User: How does this antibody Fv sit on its target, a DUF1344 domain-containing protein from Chelativorans?

Target: MRTLLGAVALLAISAAPGFAEQVTDVIEDMNERANTLKLQDGSEYILPETFSLDTVKVGDTVVITYEQGEGGQKIATEVQLQR

Starting design: VH: EVQLVESGGGLVQPGGSLRLSCSASGFTFSVSAMHWVRQVPGKGLVWISFTDGSGSKTAYADSVRGRFIISRDNAKNTLYLEMNNLRGEDTAVYYCARMQYTSSDWGQGTLVTVSS VL: DIQLTQSPDSLAVSLGERATINCKSSQSLLRENINLDLLNWYQQRPGQPPRLLIHWASSRASGVPDRFSGSGFGTDFTLTITSLQAEDVAIYYCQQTLKLPYTFGQGTKLEIK

In silico complex, binder last:
Amino acid sequence: MRTLLGAVALLAISAAPGFAEQVTDVIEDMNERANTLKLQDGSEYILPETFSLDTVKVGDTVVITYEQGEGGQKIATEVQLQR
Amino acid sequence: EVQLVESGGGLVQPGGSLRLSCSASGFTFSVSAMHWVRQVPGKGLVWISFTDGSGSKTAYADSVRGRFIISRDNAKNTLYLEMNNLRGEDTAVYYCARMQYTSSDWGQGTLVTVSS
Amino acid sequence: DIQLTQSPDSLAVSLGERATINCKSSQSLLRENINLDLLNWYQQRPGQPPRLLIHWASSRASGVPDRFSGSGFGTDFTLTITSLQAEDVAIYYCQQTLKLPYTFGQGTKLEIK
Repeated sequence: MRTLLGAVALLAISAAPGFAEQVTDVIEDMNERANTLKLQDGSEYILPETFSLDTVKVGDTVVITYEQGEGGQKIATEVQLQR
Repeated sequence: EVQLVESGGGLVQPGGSLRLSCSASGFTFSVSAMHWVRQVPGKGLVWISFTDGSGSKTAYADSVRGRFIISRDNAKNTLYLEMNNLRGEDTAVYYCARMQYTSSDWGQGTLVTVSS
Repeated sequence: DIQLTQSPDSLAVSLGERATINCKSSQSLLRENINLDLLNWYQQRPGQPPRLLIHWASSRASGVPDRFSGSGFGTDFTLTITSLQAEDVAIYYCQQTLKLPYTFGQGTKLEIK
């Protein structure tokens, strides 16, 4: 949970867990042991355990839905291959 | 190749101010969270602050909150640390760092000495 | 804040032998939604910035020799260096990235006996 900071209404609001952002970019590197994707912009995403890395490959364009954790860590909640 | 170069360190009297800069290259700066970590000579590493890629989210260690201000200029690929009301305990080498999951990149550090 | 305590504070090991460094966390470092321990190991050689050796307790960073390995989970973690070489003389730090403020262990100084 996270509406922890008391929700001054205008905030709409605090960075509660689950605020989702999206990025579209080309996969530059994959680390199957670490379960991560690195995009061409240099950003790195950790993937859910349930996601299969064998459904994508370096060079694919993907749409990643993600949340930001502590310290700007990026945690993917969904990865979609873009055709 | 990723490069981070800190500058702006030096000798300052207690109560003084100093601004550190960290010039970044070799990666897309504007999407990268950046951190400051300091190390008193001969001692361990202490995290002090971060900002996200946009500069809108920041956090500070308790020891510096209210005195230090992290900021960034994405047009110049530069991270800043404005240090105010400096104390002797702020004497340290200051590193800027990009901390990702599977890699981290650090500058060479810049020394700040706070001495009367 | 999450406290990390390393042991020993220093050790001396003969060339070619094994060095073992422990790190204990005041609370679990497991990020449950990804089932990974957010514990890193860094090497800092004299006069140099820190270098990431191990991320997520047991995964070697790119370019790190196989003689470095990490193990453990939850609150107890170990860095092992086999076949110790002269270039391994450094201070080693564990670091957690589960929660801000990120914290480091106090460091373990490794010397050649």

Expert: All structures and outcomes here are computed, with binding judged by a model's score for the interface rather than measured. Numbering is sequential along each chain; H: and L: mark the heavy and light chains, and target residues have no prefix.

CDR-H3 lies against a target strand, with H:Tyr101 and H:Thr102 hydrogen-bonding to Glu44. CDR-H1 meets Asp41 and Lys74, CDR-L1 and CDR-L2 gather around Ile46, and CDR-L3 reaches Glu70, Gly71 and Gln73. Each trial builds on the best design so far, the incumbent, and is compared with it.

User: What do H:Y101W and L:N33D do together?

Expert: Computed binding goes up sharply, and both swaps enter the incumbent. H:Trp101 keeps the tyrosine's hydrogen bonds and its contacts with Glu44, Ile46, Gln73 and Lys74, while adding Tyr45 and Ile75. Position L:33 in CDR-L1 only grazes Ile75 either way, and CDR-L3 loses hydrogen bonds to Gln73. The broader indole plausibly spans the target's strands better, though this trial cannot separate the swaps.

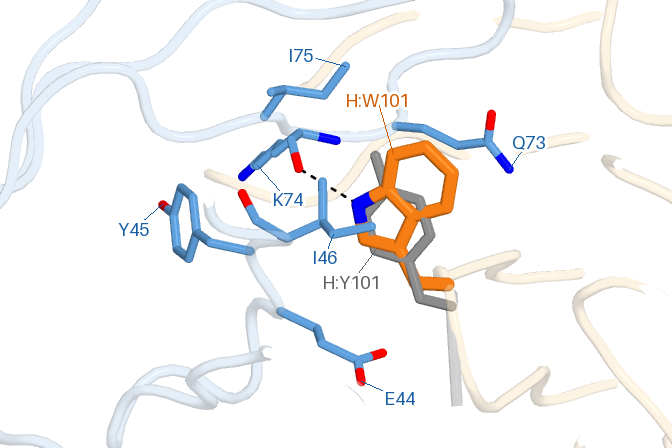
H:Y101W beside target Glu44 to Ile46 and Gln73 to Ile75, with the old side chain gray, the new one orange and target residues blue. Only one of the repeated predictions is pictured each time, with dashes for its possible hydrogen bonds; the discussion ignores those that don't recur across predictions.

User: What about H:W101H?

Expert: It is inferior by the score. Histidine preserves the hydrogen bonds to Glu44 and Lys74 but no longer rests against Lys74 or Ile75. That suggests the ring's surface area matters beyond its hydrogen bonding, and tryptophan stays.

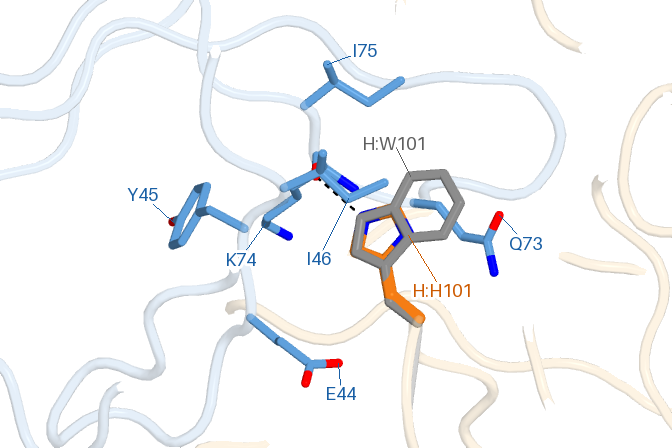
H:W101H with target Glu44 to Ile46 and Gln73 to Ile75.

User: And H:V31H, in CDR-H1?

Expert: This design is more likely to bind, by the model, and becomes the incumbent. Like valine, histidine touches Asp41 and bonds to Lys74 through its backbone, but it also hydrogen-bonds to Asp41. A polar partner probably suits that acidic loop residue, even though H:Ala33 eases away from Gly72.

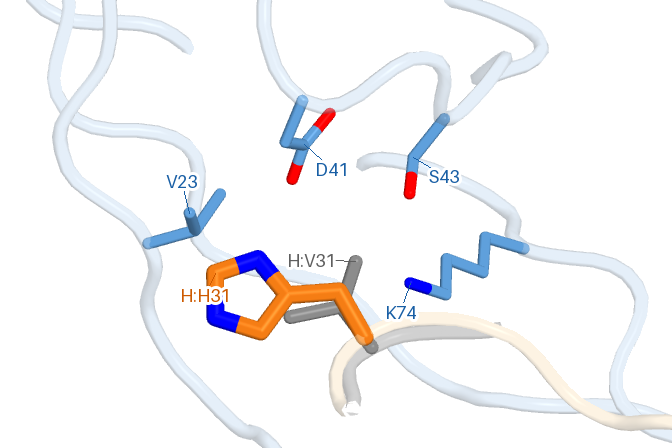
H:V31H with target Val23, Asp41, Ser43 and Lys74.

User: How does H:S103K, in CDR-H3, fare?

Expert: Computed binding goes down steeply, so serine stays. Both side chains merely brush Glu44, but with lysine the binder shifts and H:Gln100 loses contact with Ser43. No salt bridge appears, and the longer chain may disturb how the loop sits.

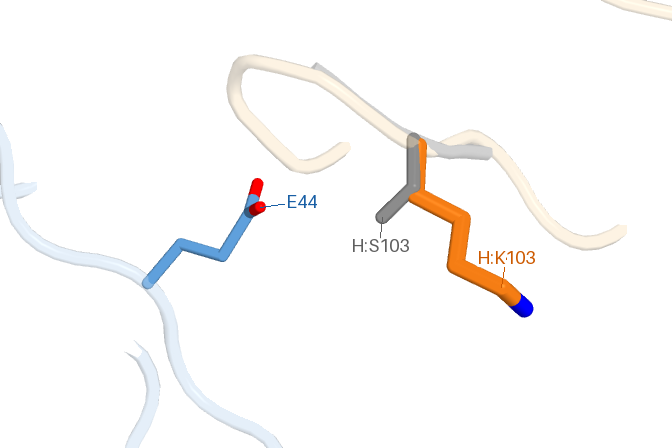
H:S103K with target Glu44.

User: What comes of L:L36Y with L:T97Y?

Expert: The score is about level, and neither is kept. In CDR-L1, L:Tyr36 lies against Ile46, which leucine only skims, and hydrogen-bonds to the Ala34 backbone. In CDR-L3, position L:97 remains marginal to Gln73. The contacts do not explain why these additions bring no gain.

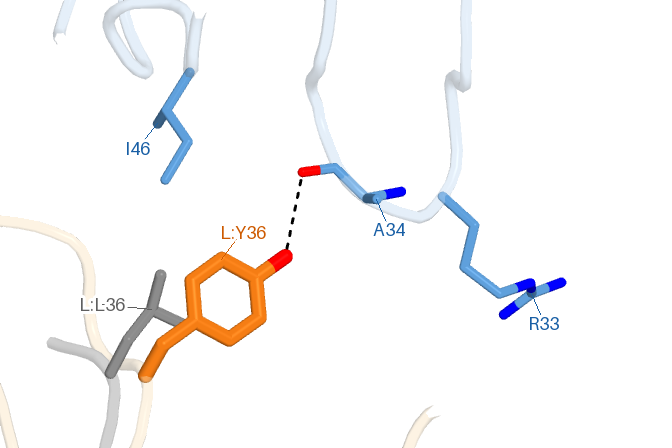
L:L36Y with target Arg33, Ala34 and Ile46.

User: And H:W101T with L:K99H?

Expert: The pair is far inferior by the score and is dropped. H:Thr101 retains the backbone bond to Glu44 and touches Thr36, but gives up the indole's broad footprint and its bond to Lys74. L:His99 in CDR-L3 gains a hydrogen bond to Glu70, which lysine hardly reaches. Losing the large ring is the likelier cause.

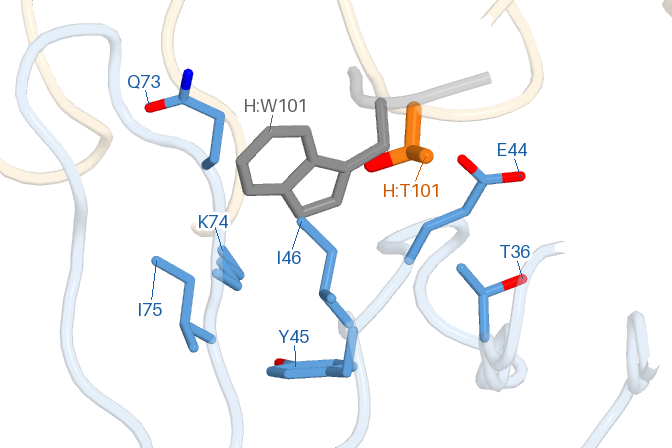
H:W101T with target Thr36, Glu44 to Ile46 and Gln73 to Ile75.

User: What does H:A33T do in CDR-H1?

Expert: It makes binding less likely, by the model, so alanine stays. Threonine adds a faint contact with Gln68 to alanine's faint ones with Gly71 and Gly72. The light chain gains bonds to Gln73, but H:His35 loses its hydrogen bond and close contact with Gly71. A branched side chain may crowd the approach to these glycines.

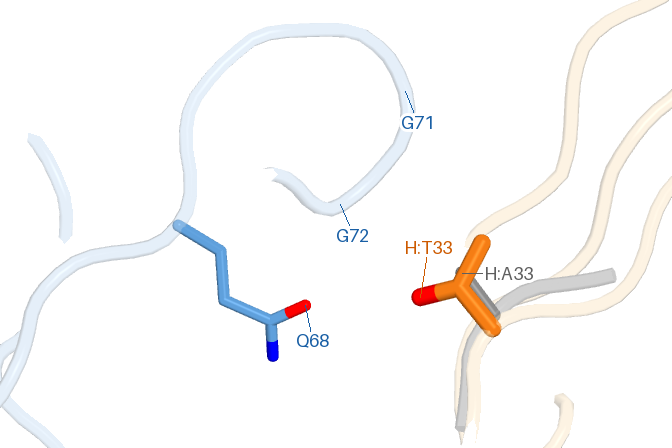
H:A33T with target Gln68, Gly71 and Gly72.

User: How about L:L100Y and L:Y102L, both in CDR-L3?

Expert: Computed binding goes down, and the incumbent holds. L:Tyr100 still covers Glu70 and Gly71, but trades leucine's backbone bond to Glu70 for a bond to the Gly71 backbone. L:Leu102 loses tyrosine's bond to the Glu70 backbone and finds no lasting partner. A looser hold on Glu70 could explain the drop, through either swap.

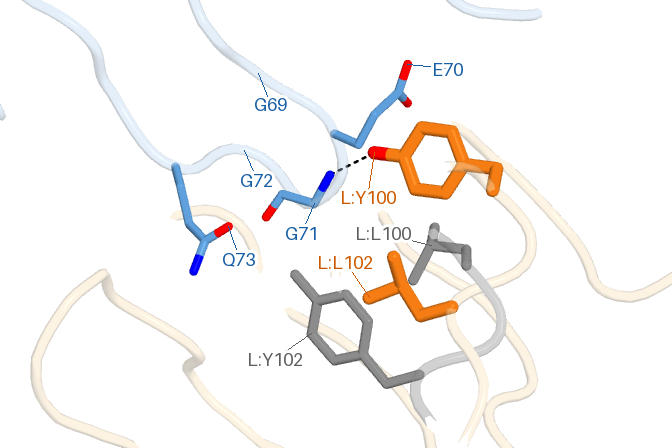
L:L100Y and L:Y102L with target Gly69 to Gln73.

User: What happens with H:T102G and L:L98Y?

Expert: The design is much less likely to bind, by the model, and is set aside. It cannot be placed reliably on the target, so its contacts are unknown. In the incumbent, H:Thr102 bonds to Glu44 through both backbone and side chain, while L:Leu98 in CDR-L3 just grazes Glu70. Glycine removes the hydroxyl and may loosen CDR-H3, though the tyrosine could also contribute.

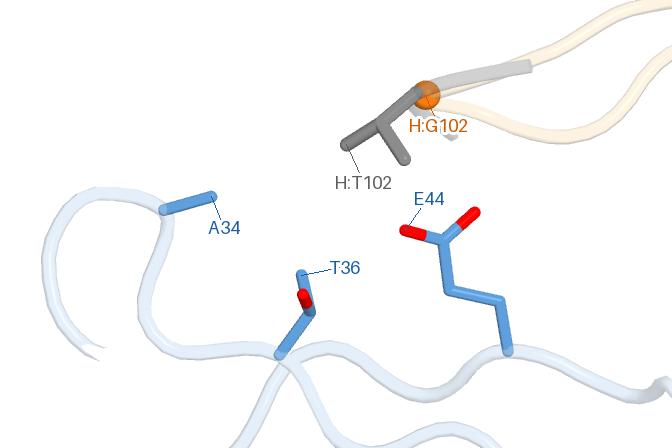
H:T102G laid onto the earlier design's pose, with target Ala34, Thr36 and Glu44.

User: And H:Q100F, in CDR-H3?

Expert: By the score it is inferior, so glutamine stays. Phenylalanine lies along Gly42, Ser43 and Glu44 but cannot make glutamine's hydrogen bonds to the Gly42 and Glu44 backbones. H:Arg98 also loses its bond to Gly42. This stretch of backbone seems to need polar partners.

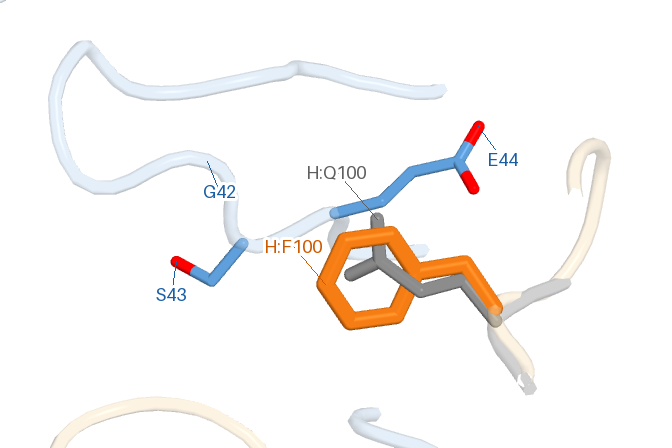
H:Q100F with target Gly42, Ser43 and Glu44.

User: What about H:Q100T together with H:W101H?

Expert: Computed binding goes far down, and neither swap is kept. The model finds no dependable arrangement for the complex. Replacing both glutamine's backbone-binding amide and tryptophan's wide ring may leave CDR-H3 too little grip.

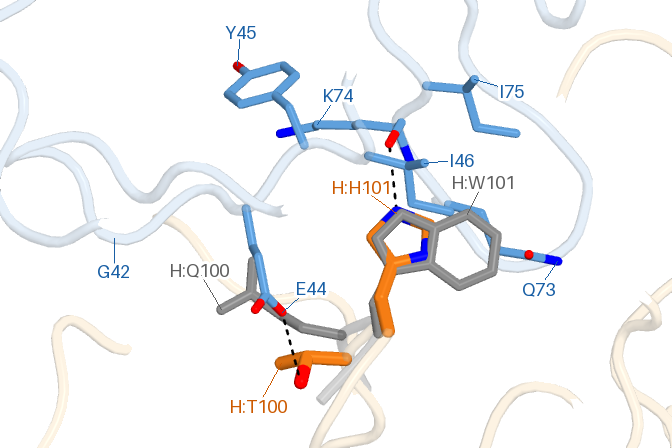
H:Q100T and H:W101H with target Gly42, Glu44 to Ile46 and Gln73 to Ile75.

User: How does L:L36I compare?

Expert: Computed binding is essentially unchanged, as is the incumbent. Isoleucine skims Ile46 just as leucine does, which fits their similar size and chemistry.

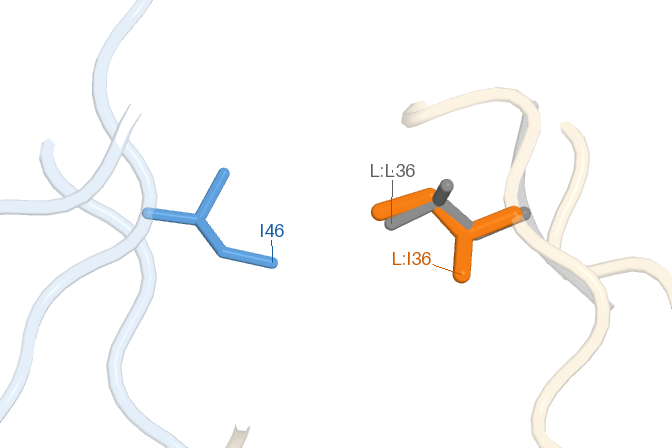
L:L36I with target Ile46.

User: And H:Q100T alone?

Expert: It is less likely to bind, by the model, and is dropped. Threonine hydrogen-bonds to Glu44, but lacks glutamine's bonds to the target backbone and its snug fit against Ser43 and Glu44. Polarity alone appears insufficient; the amide's reach probably matters too.

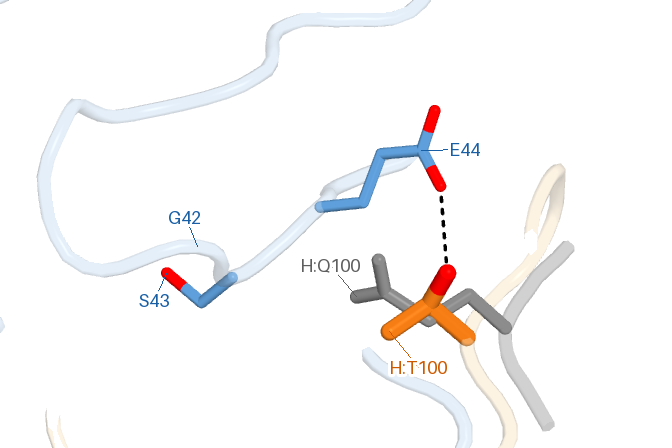
H:Q100T with target Gly42, Ser43 and Glu44.

User: What does the trial of H:W101Y with L:Y102H show?

Expert: It is greatly inferior by the score, so the incumbent stands. H:Tyr101 keeps the hydrogen bonds but loses close contact with Glu44, Tyr45 and Ile75. L:His102 lacks tyrosine's bond to the Glu70 backbone, and L:Leu100 loses its own bond to Glu70. Both loops give up contacts, so both swaps may contribute.

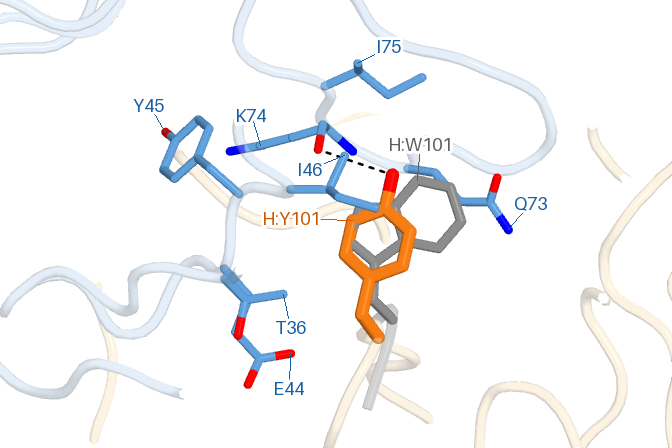
H:W101Y with target Thr36, Glu44 to Ile46 and Gln73 to Ile75.

User: What about H:S103L?

Expert: Binding becomes far less likely, by the model, and serine remains. Leucine loses even serine's light touch on Glu44. The binder shifts, breaking the bonds from H:Gln100 to Gly42 and from H:Trp101 to Glu44. Since lysine also moves the binder, size looks more important here than charge.

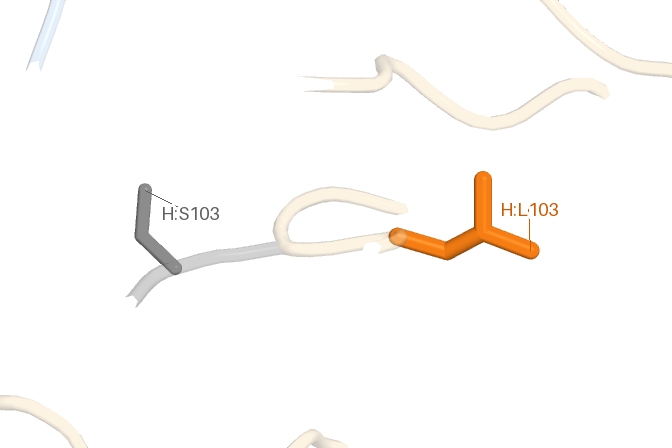
H:S103L, with the old binder laid onto the new pose and no target residue near enough to draw.

User: And L:L36F with L:W56F?

Expert: The pair is superior by the score and joins the incumbent. L:Phe36 settles against Ala34 and Ile46, where leucine only brushes Ile46. In CDR-L2, L:Phe56 keeps tryptophan's contacts with those same residues, while in CDR-L1, L:Asn35 regains its hydrogen bond to Glu49. The two phenyl rings may share this hydrophobic patch well, but neither swap can be credited alone.

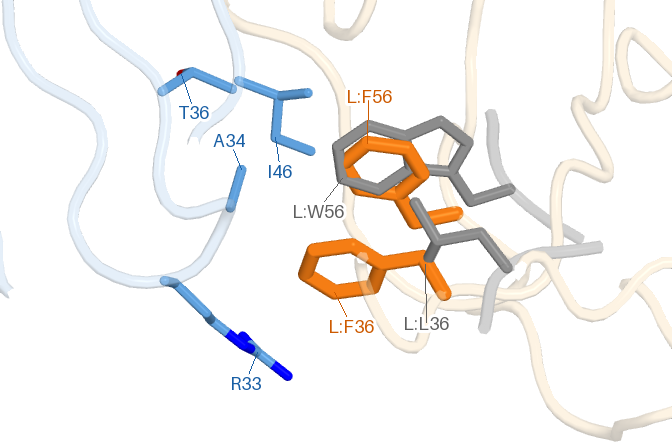
L:L36F and L:W56F with target Arg33, Ala34, Thr36 and Ile46.

User: How do H:H31N and L:R31K fare?

Expert: They leave the design about as likely to bind, by the model, and are not adopted. H:Asn31 reproduces histidine's contacts, including the hydrogen bond to Asp41, which suggests the bond matters more than the ring. In CDR-L1, arginine grazes Gln73 and Ile75, and lysine only Ile75.

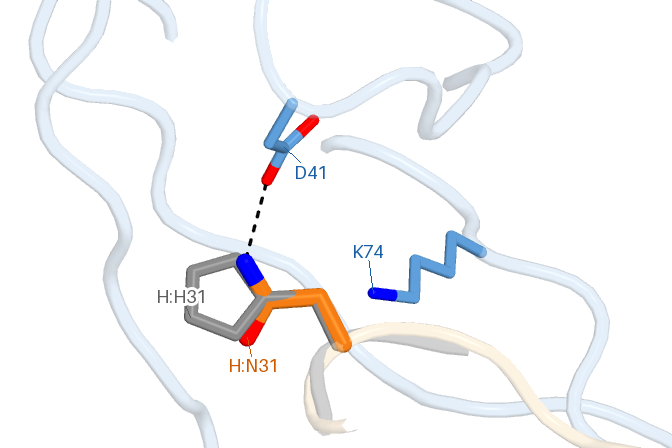
H:H31N with target Asp41 and Lys74.

User: What about L:F36H with L:Y102K?

Expert: Computed binding goes down heavily, and the incumbent stays. No trustworthy placement emerges, so only the old contacts offer clues. Histidine is more polar than the phenyl ring that covers Ala34 and Ile46, and flexible lysine replaces the tyrosine holding Glu70. Either change could be responsible.

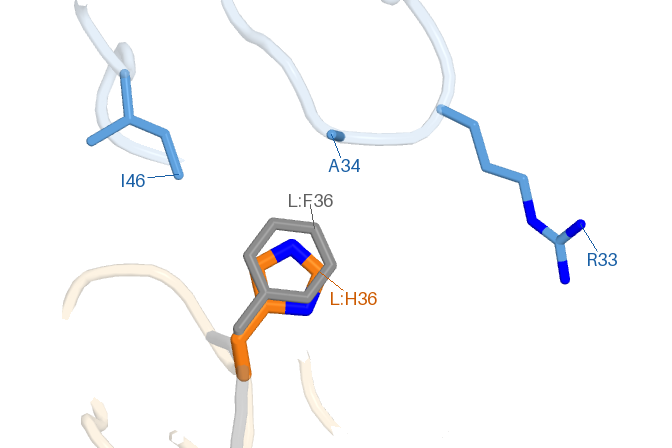
L:F36H laid onto the earlier design's pose, with target Arg33, Ala34 and Ile46.

User: Which design is best overall?

Expert: The one carrying H:V31H, H:Y101W, L:N33D, L:L36F and L:W56F. It is far superior to the start by the score, and its interface is predicted with confidence.

Final design: VH: EVQLVESGGGLVQPGGSLRLSCSASGFTFSHSAMHWVRQVPGKGLVWISFTDGSGSKTAYADSVRGRFIISRDNAKNTLYLEMNNLRGEDTAVYYCARMQWTSSDWGQGTLVTVSS VL: DIQLTQSPDSLAVSLGERATINCKSSQSLLREDINFDLLNWYQQRPGQPPRLLIHFASSRASGVPDRFSGSGFGTDFTLTITSLQAEDVAIYYCQQTLKLPYTFGQGTKLEIK

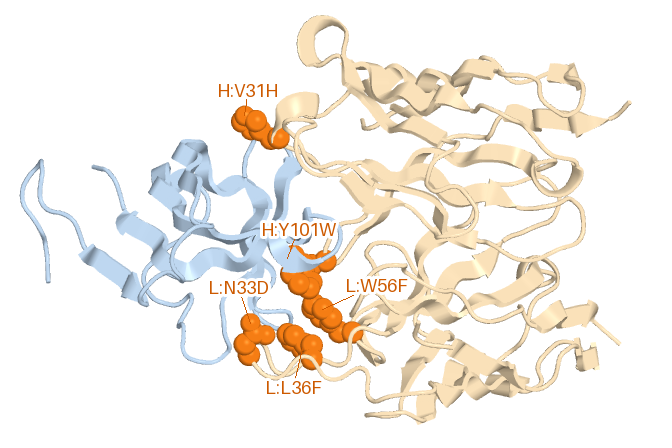
The whole final complex, with the target pale blue, the binder pale orange and side chains that differ from the start as orange spheres.

User: What does this target want from a binder?

Expert: The predictions favor a CDR-H3 fitted closely to the strand around Glu44. That means a long amide at H:100 to reach the backbone, a broad indole at H:101 bridging to Lys74 and Ile75, and probably threonine's hydroxyl at H:102. Beside it, they favor a hydrogen-bonding side chain at H:31 for Asp41. Paired swaps give less direct support for phenyl rings at L:36 and L:56 over Ala34 and Ile46, and for keeping L:Tyr102 against Glu70.

The predictions argue against shrinking H:Trp101, replacing the amide of H:Gln100, or adding bulk at H:Ala33 and H:Ser103. Those two small residues make little contact themselves, yet enlarging them costs their neighbors contacts with the target.